# Fitting a nanobody to an archaeal DUF424 protein

How do you grip a surface where greasy and polar groups sit side by side? Our target, a DUF424 family protein from Archaea, presents methionines and aromatic rings among amides and charged groups, on a site built largely from strands. A binder has to cover the former without stranding the latter.

Here is the target: MYLKIHGKDGKKTVAVCDCELLGRVLFGNGMKLDLKKYAGFYKGEKTQDAALIADALLNADSANLVGERCIKIALEKGFASEENVMHIGGVPHLQIYRFSP

And here is the starting nanobody: QVQLVESGGGSVQAGGSLRLSCAASGNVSRVKHFGWFRQAPGKEREGVAALEVATGLEYYADSVKGRFTVSLDNAKNTVYLQMNSLKPEDTALYYCAATGRLYIGRGPRVSAFSYWGQGTQVTVSA

Modelled complex:
């Protein structure tokens, strides 16, 4: 999994992506996600450490997750529920917002 | 504050194409999502398409998917809506909108958007 933390105006956005998805373009259910063009948003530290990802999510103002493995961590730790997960070409995608900007 | 100015509306025959533009200015760095909405006479304003700035995630209403394409030119802070294979039922006042918050998993909702343009008219004749 790739983990990247973005900081702007004192707010943190956490990006998590299963490694095999980077460089793909996903289509489905009226949505398109271009992980080739937007690879820079997701491509951060490579890790398999679920605790590291959970700590990043705990301290985030928002999060954007793509893939089964990273989203399973978020669901199991209670950061979101299955009803919040969207599927784009069979790939799960999850957006988490804790505060309005 | 964010200011939004739409352009590119007009009249076209069914099957034709139009490209709408939306120039964003002001506090644009706080914008997380742009959306396109439309309102036909006597109907409620409805979400047409949306784009997440950070990831390029695109969303389309079922009535327009495969025909409309949303895009963003970050350098110009300009959002586009390419409308192909236009139908008379696409006739509406089209609005650009922006928000610094949105969960768009179920589509863009009017109540979730904070900033609005004045709209540009699209008329599709049979």
């Amino acid at each position: 999994m790739y983990l990247k933390i973005h900081g702007k105006d004192g707010k943190k956005t956490v990006a998590v992506c299963d490694c095999e998805l980077l460089g793909r373009v996903l289509f489905g259910n009226g949505m398109k996600l271009d992980l080739k063009k937007y690879a820079g948003f997701y491509k951060g530290e490579k890790t398999q450490d679920a605790a590291l990802i959970a700590d990043a999510l705990l301290n985030a103002d928002s999060a954007n997750l793509v893939g089964e493995r990273c989203i399973k961590i978020a669901l199991e730790k209670g950061f979101a529920s299955e009803e919040n997960v969207m599927h784009i070409g069979g790939v799960p995608h999850l957006q988490i917002y804790r505060f309005s900007p | 504050q964010v200011q939004l100015v739409e352009s590119g509306g007009g009249s076209v025959q069914a099957g034709g194409s139009l490209r709408l533009s939306c120039a964003a200015s002001g506090n644009v760095s706080r914008v997380k999502h742009f959306g396109w909405f439309r309102q036909a006479p006597g109907k409620e304003r409805e979400g047409v398409a949306a784009l997440e700035v950070a990831t390029g995630l695109e969303y389309y209403a079922d009535s327009v998917k495969g025909r409309f394409t949303v895009s963003l030119d970050n350098a110009k802070n300009t959002v586009y809506l390419q409308m192909n294979s236009l139908k008379p039922e696409d006739t509406a006042l089209y609005y650009c909108a922006a928000t610094g918050r949105l969960y768009i998993g179920r589509g863009p909702r009017v109540s979730a958007f904070s900033y609005w343009g004045q709209g540009t008219q699209v008329t599709v004749s049979a």

Every structure and outcome we will see is computed, and nothing has been measured. Numbering runs sequentially along each chain rather than by an antibody scheme, and residues are the binder's unless I assign them to the target.

At the start, the CDR2 loop makes most of the contacts. Glu52 hydrogen-bonds to target Asn64, Gln95 and Tyr97, while Glu58 and framework Tyr60 pair backbone to backbone with target Lys32 and Gly30. This design is our first lead.

## Trial 1: Thr57, Tyr58

Threonine in place of Leu57, with tyrosine in place of Glu58, underperforms in silico. In the current lead, Leu57 rests against target Leu33 and Glu58 forms a salt bridge with target Lys32. The variant has no reliable pose, so we can only infer that losing nonpolar bulk, charge or both is costly.

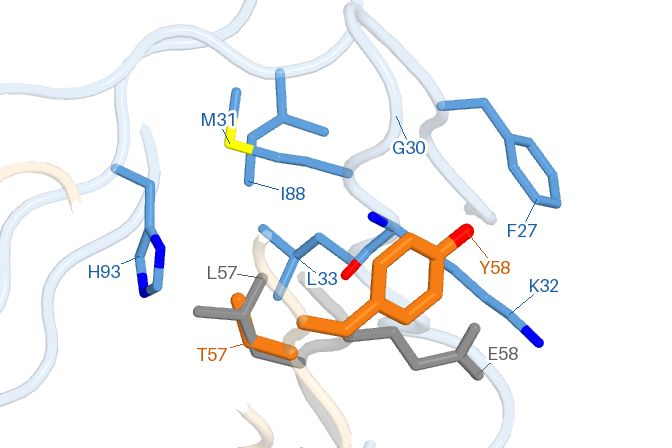
Thr57 and Tyr58 near target Lys32 and Leu33, with old side chains gray, new ones orange and target residues blue. Each close-up shows one of several predicted models, with close polar atoms joined by dashes; only those that persist from model to model count as bonds in the text.

## Trial 2: Ser30, Arg103, Phe104, Gly106

Serine in place of Arg30, arginine in place of Tyr103, phenylalanine in place of Ile104 and glycine in place of Arg106 leave predicted binding about level. The old side chains, in CDR1 and CDR3, only graze the target. Of the new ones, just Phe104 reaches it, brushing target Met86. The current lead stays.

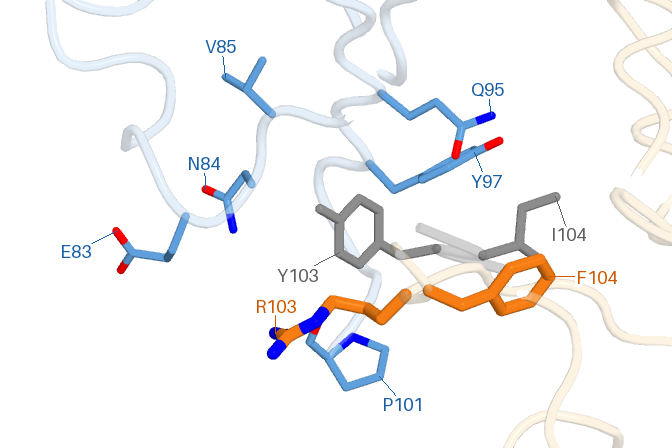
Arg103 and Phe104 with target Asn84, Gln95 and Tyr97.

## Trial 3: Arg52

Arginine in place of Glu52 is predicted to weaken binding, and no dependable pose emerges. Glutamate accepts hydrogen bonds, which suits the target's Asn64, Gln95 and Tyr97. Arginine is longer, positive and a donor, so it probably cannot fill that role.

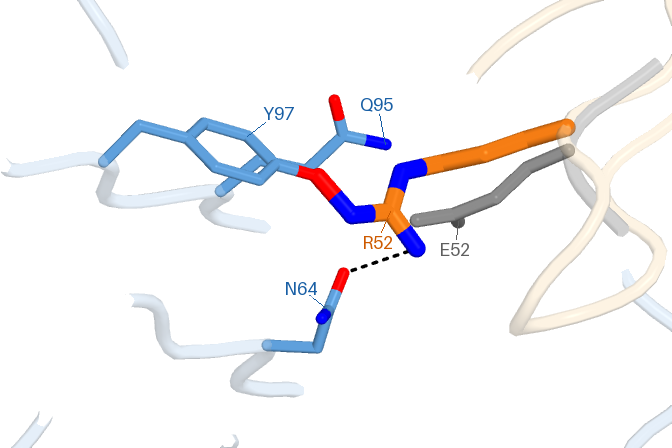
Arg52 with target Asn64, Gln95 and Tyr97.

## Trial 4: Asp56, Ala100, Lys101, Arg103

Aspartate in place of Gly56, alanine in place of Gly100, lysine in place of Arg101 and arginine in place of Tyr103 together underperform in silico. Gly56 and Tyr103 had only light contacts, and the others nothing steady. With the new pose uncertain, the contacts offer no explanation.

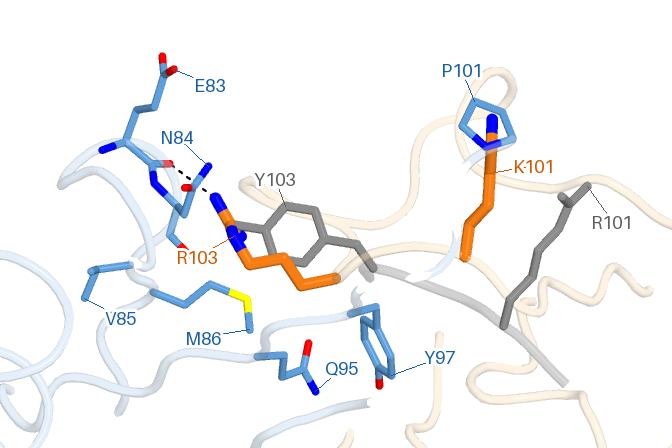
Lys101 and Arg103 with target Met86, Gln95 and Tyr97.

## Trial 5: Ala33, Tyr106

Alanine in place of His33, with tyrosine in place of Arg106, is predicted to strengthen binding greatly. Look at CDR3. Arg106 merely skimmed target Glu83, but Tyr106 lies against target Met31, Met86, His93 and Gln95, and hydrogen-bonds to that histidine's backbone and side chain. A flat ring with a polar tip plausibly suits this mixed patch.

The pose also shifts. Position 33 lets go of target Tyr97, Glu52 loses its bonds to target Gln95 and Tyr97, and Tyr59 gains one to that glutamine. We cannot divide the credit, and both substitutions enter the current lead.

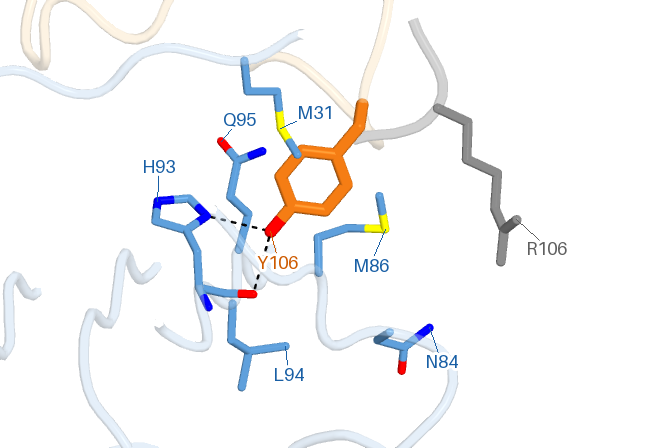
Tyr106 with target Met31, Met86, His93 and Gln95, the old binder laid onto the new pose.

## Trial 6: Arg107

With arginine in place of Gly107, the design outperforms the current lead in silico and replaces it. Neither residue holds a steady target contact, so the effect may be indirect, perhaps through CDR3's shape. Glu52 regains its bond to target Gln95 as Tyr59 loses its own, Leu57 meets target Met31, and the Glu58 salt bridge disappears.

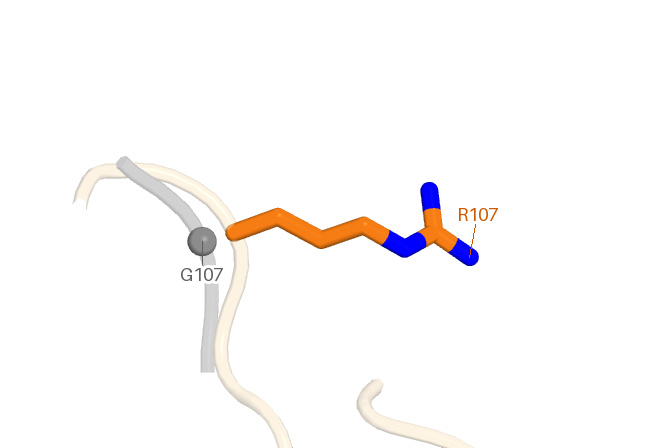
Arg107 replacing glycine, with no target residue close enough to draw.

## Trial 7: Ile55, His59, Leu105, Phe106

Isoleucine in place of Thr55, histidine in place of Tyr59, leucine in place of Gly105 and phenylalanine in place of Tyr106 underperform badly in silico. Ile55 adds contact with target Leu33, but His59 loosens from target Met31 and Leu105 makes no steady contact. Phe106 keeps target Met86 and Gln95 while losing Met31 and the bonds to His93. The missing hydroxyl is one reasonable suspect.

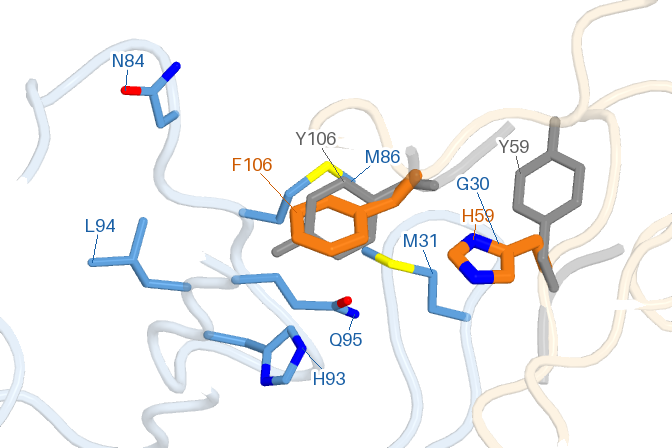
Phe106 and His59 with target Met31, Met86 and His93.

## Trial 8: Ser56, Phe58, Gln59, Ala102

Serine in place of Gly56, phenylalanine in place of Glu58, glutamine in place of Tyr59 and alanine in place of Leu102 are predicted to weaken binding sharply. The last three originally lay against target Lys32, Met31 and Tyr97, respectively. No trustworthy pose remains to show which loss matters.

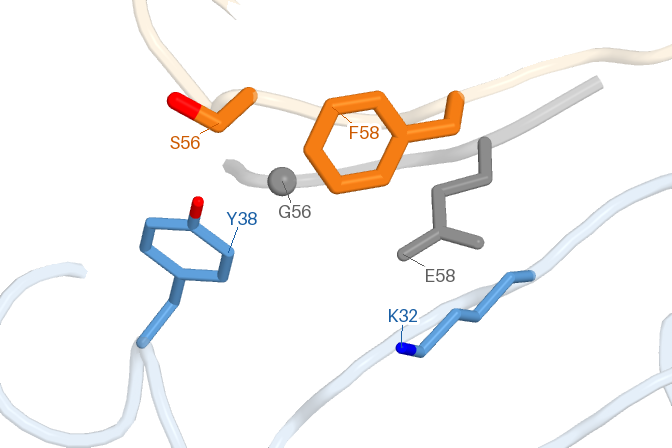
Phe58 and Ser56 with target Lys32 and Tyr38.

## Trial 9: Thr28, Gly54, Ser102, Lys109

Threonine in place of Val28, glycine in place of Ala54, serine in place of Leu102 and lysine in place of Arg109 outperform the current lead in silico, and all are carried forward. Positions 28 and 109 have no steady contact before or after. Gly54 eases off target Phe41, and Ser102 off target Tyr97.

Their neighbors gain, however. The backbone of Thr55 bonds to target Tyr42, Gly56 pairs with the backbone of target Asp34, and Tyr103 settles against target Gln95. Smaller side chains may let the loops seat more closely.

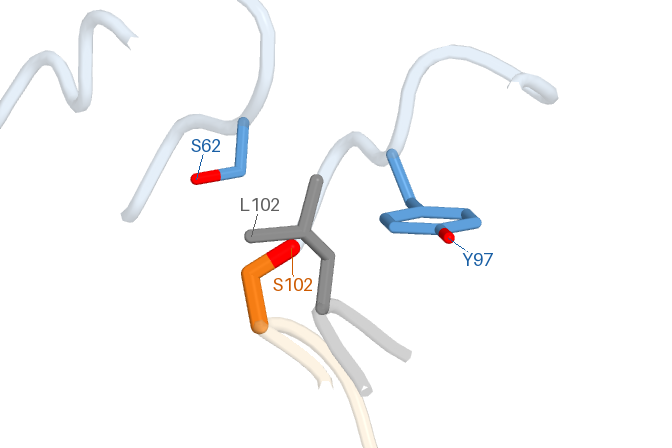
Ser102 with target Ser62 and Tyr97.

## Trial 10: Val52, Asp56, Lys57, Tyr58

Valine in place of Glu52, aspartate in place of Gly56, lysine in place of Leu57 and tyrosine in place of Glu58 are predicted to weaken binding severely. The pose is unresolved, but consider the chemistry. Valine's side chain cannot hydrogen-bond to target Gln95, aspartate brings an acid near target Asp34, and lysine puts charge beside target Leu33. Any of these could contribute.

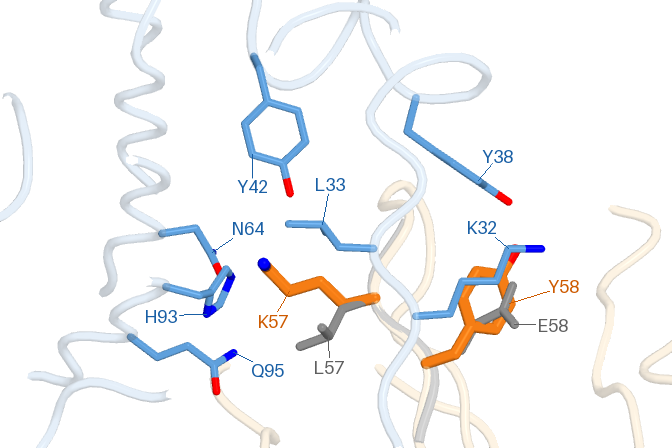
Lys57 and Tyr58 with target Lys32 and Leu33, the variant laid onto the earlier pose.

## Trial 11: Ile54, Leu106

Isoleucine in place of Gly54, with leucine in place of Tyr106, underperforms by a wide margin in silico. Ile54 presses on target Phe41, but the backbone bonds of Thr55 and Gly56 vanish. Leu106 retains only target Met31, whereas the tyrosine spanned the patch and had also reached the backbone of target Gln95. Nonpolar bulk alone seems insufficient.

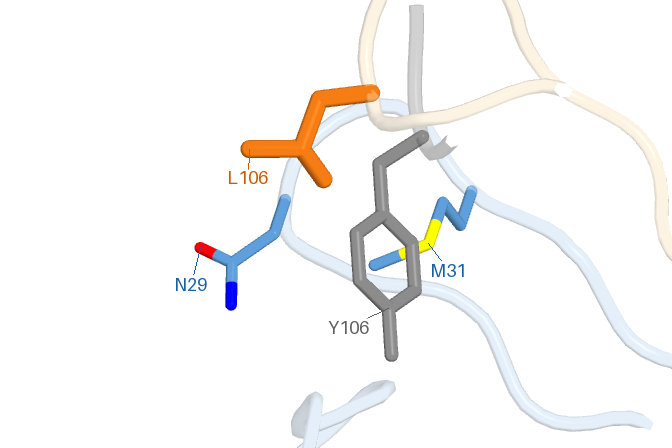
Leu106 with target Asn29 and Met31, the old binder laid onto the new pose.

## Trial 12: Glu110

Glutamate in place of Val110 makes no appreciable difference in silico, and is not kept. Neither side chain steadily engages the target, which probably explains the tolerance. Elsewhere, Leu57 picks up target His93 and Tyr106 drops its bond to the backbone of target Gln95.

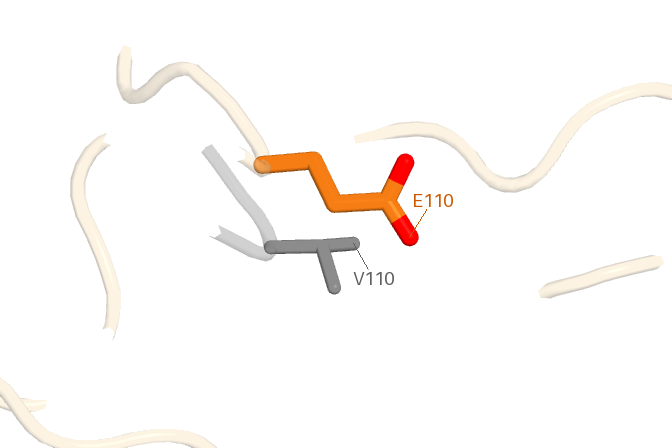
Glu110 replacing valine, with no target residue close enough to draw.

## Trial 13: Tyr52, Thr106

Tyrosine in place of Glu52, with threonine in place of Tyr106, is predicted to weaken binding markedly. Tyr52 contacts target Gln95 without the hydrogen bond. Thr106 keeps the target methionines but loses His93 and Gln95; it has a hydroxyl, yet presumably lacks the reach.

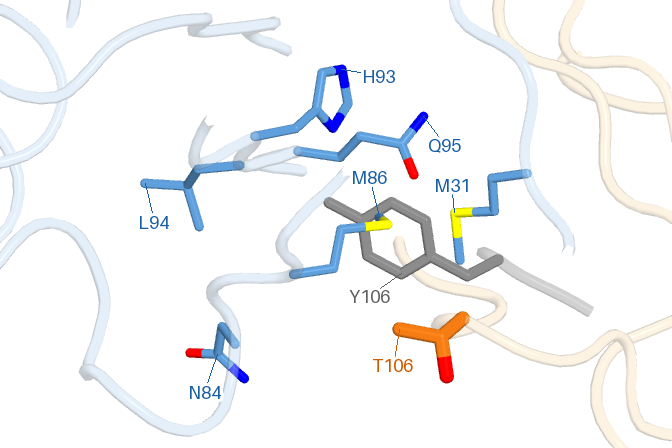
Thr106 with target Met31, Met86, His93 and Gln95.

## Trial 14: Thr59, Gly106

Threonine in place of Tyr59 and glycine in place of Tyr106 heavily underperform in silico. Thr59 gains contact with target Met31, which Gly106 only grazes. New contacts from Thr55 and Ile104 apparently cannot offset the missing ring and the lost backbone bonds at 55 and 56.

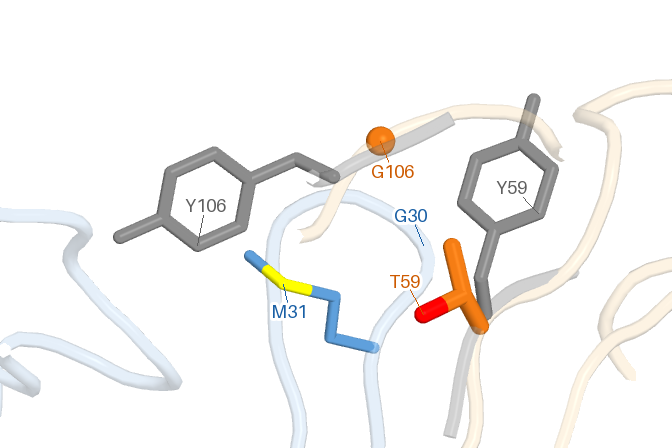
Gly106 and Thr59 with target Gly30 and Met31, the old binder laid onto the new pose.

## Trial 15: Asn52, Ala54, Leu102, Arg106

Asparagine in place of Glu52, alanine in place of Gly54, leucine in place of Ser102 and arginine in place of Tyr106 bring a large predicted weakening of binding. Ala54 and Leu102 recover their contacts with target Phe41 and Tyr97. But the shorter, neutral Asn52 loses the bond to target Gln95, Arg106 finds no steady partner, and the backbone bonds at 55 and 56 go too.

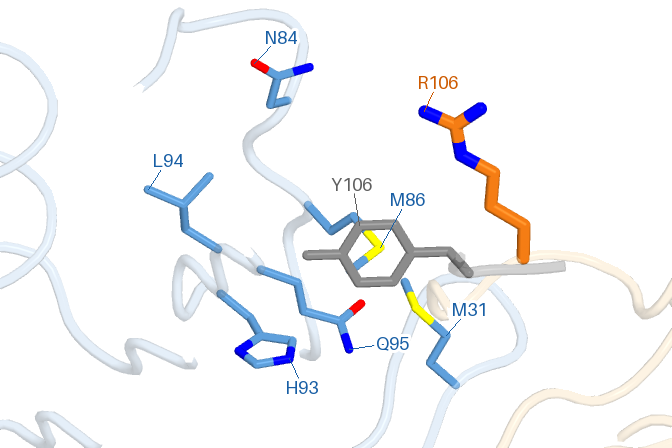
Arg106 with target Met31, Met86, His93 and Gln95.

## Trial 16: Trp55, Asp58

Tryptophan in place of Thr55, with aspartate in place of Glu58, strongly underperforms in silico. Trp55 extends from target Phe41 to Asn64, His93 and Gln95, and Asp58 forms a salt bridge with target Lys32. Yet both Glu52 and Tyr106 lose their bonds to target Gln95. The large ring may crowd that polar spot, though the substitutions are not tested separately.

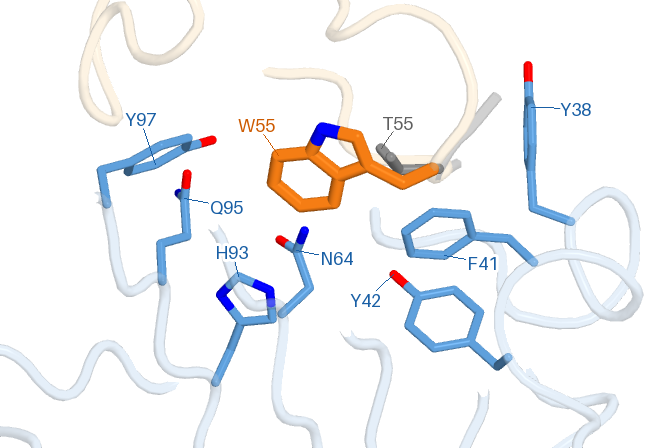
Trp55 with target Phe41, Asn64, His93 and Gln95.

## What this target asks of a binder

The best design comes from trial 9 and far outperforms the start in silico: QVQLVESGGGSVQAGGSLRLSCAASGNTSRVKAFGWFRQAPGKEREGVAALEVGTGLEYYADSVKGRFTVSLDNAKNTVYLQMNSLKPEDTALYYCAATGRSYIGYRPKVSAFSYWGQGTQVTVSA

It carries Thr28, Ala33, Gly54, Ser102, Tyr106, Arg107 and Lys109, and its interface is predicted with confidence.

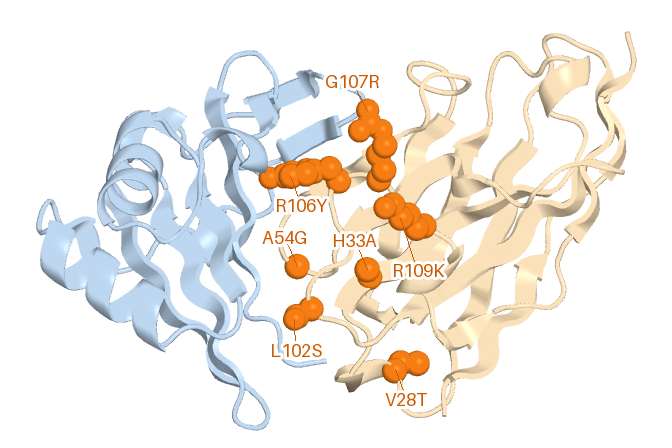
The final complex, target pale blue and binder pale orange, with side chains that differ from the start as orange spheres.

The predictions favor backbone pairing of Gly56, Glu58 and Tyr60 with target Asp34, Lys32 and Gly30, supported by a backbone bond from Ser29 to target Lys8. Around this they favor nonpolar Leu57 against target Leu33, compact Thr55 by target Phe41 and Tyr42, and a carboxylate at 52 for target Gln95.

In CDR3, they favor Tyr103 across target Gln95 and Tyr97, arginine at 107, and tyrosine at 106, with a ring for the target's methionines and a hydroxyl for its His93. Small residues at 54 and 102 accompany the best fit.

They disfavor arginine at 52 and, judging from combined substitutions, replacing Tyr106, adding bulk at 54 to 56, or putting aromatic rings at 58. In these models, extra contact tends not to pay when it costs the hydrogen bonds already in place.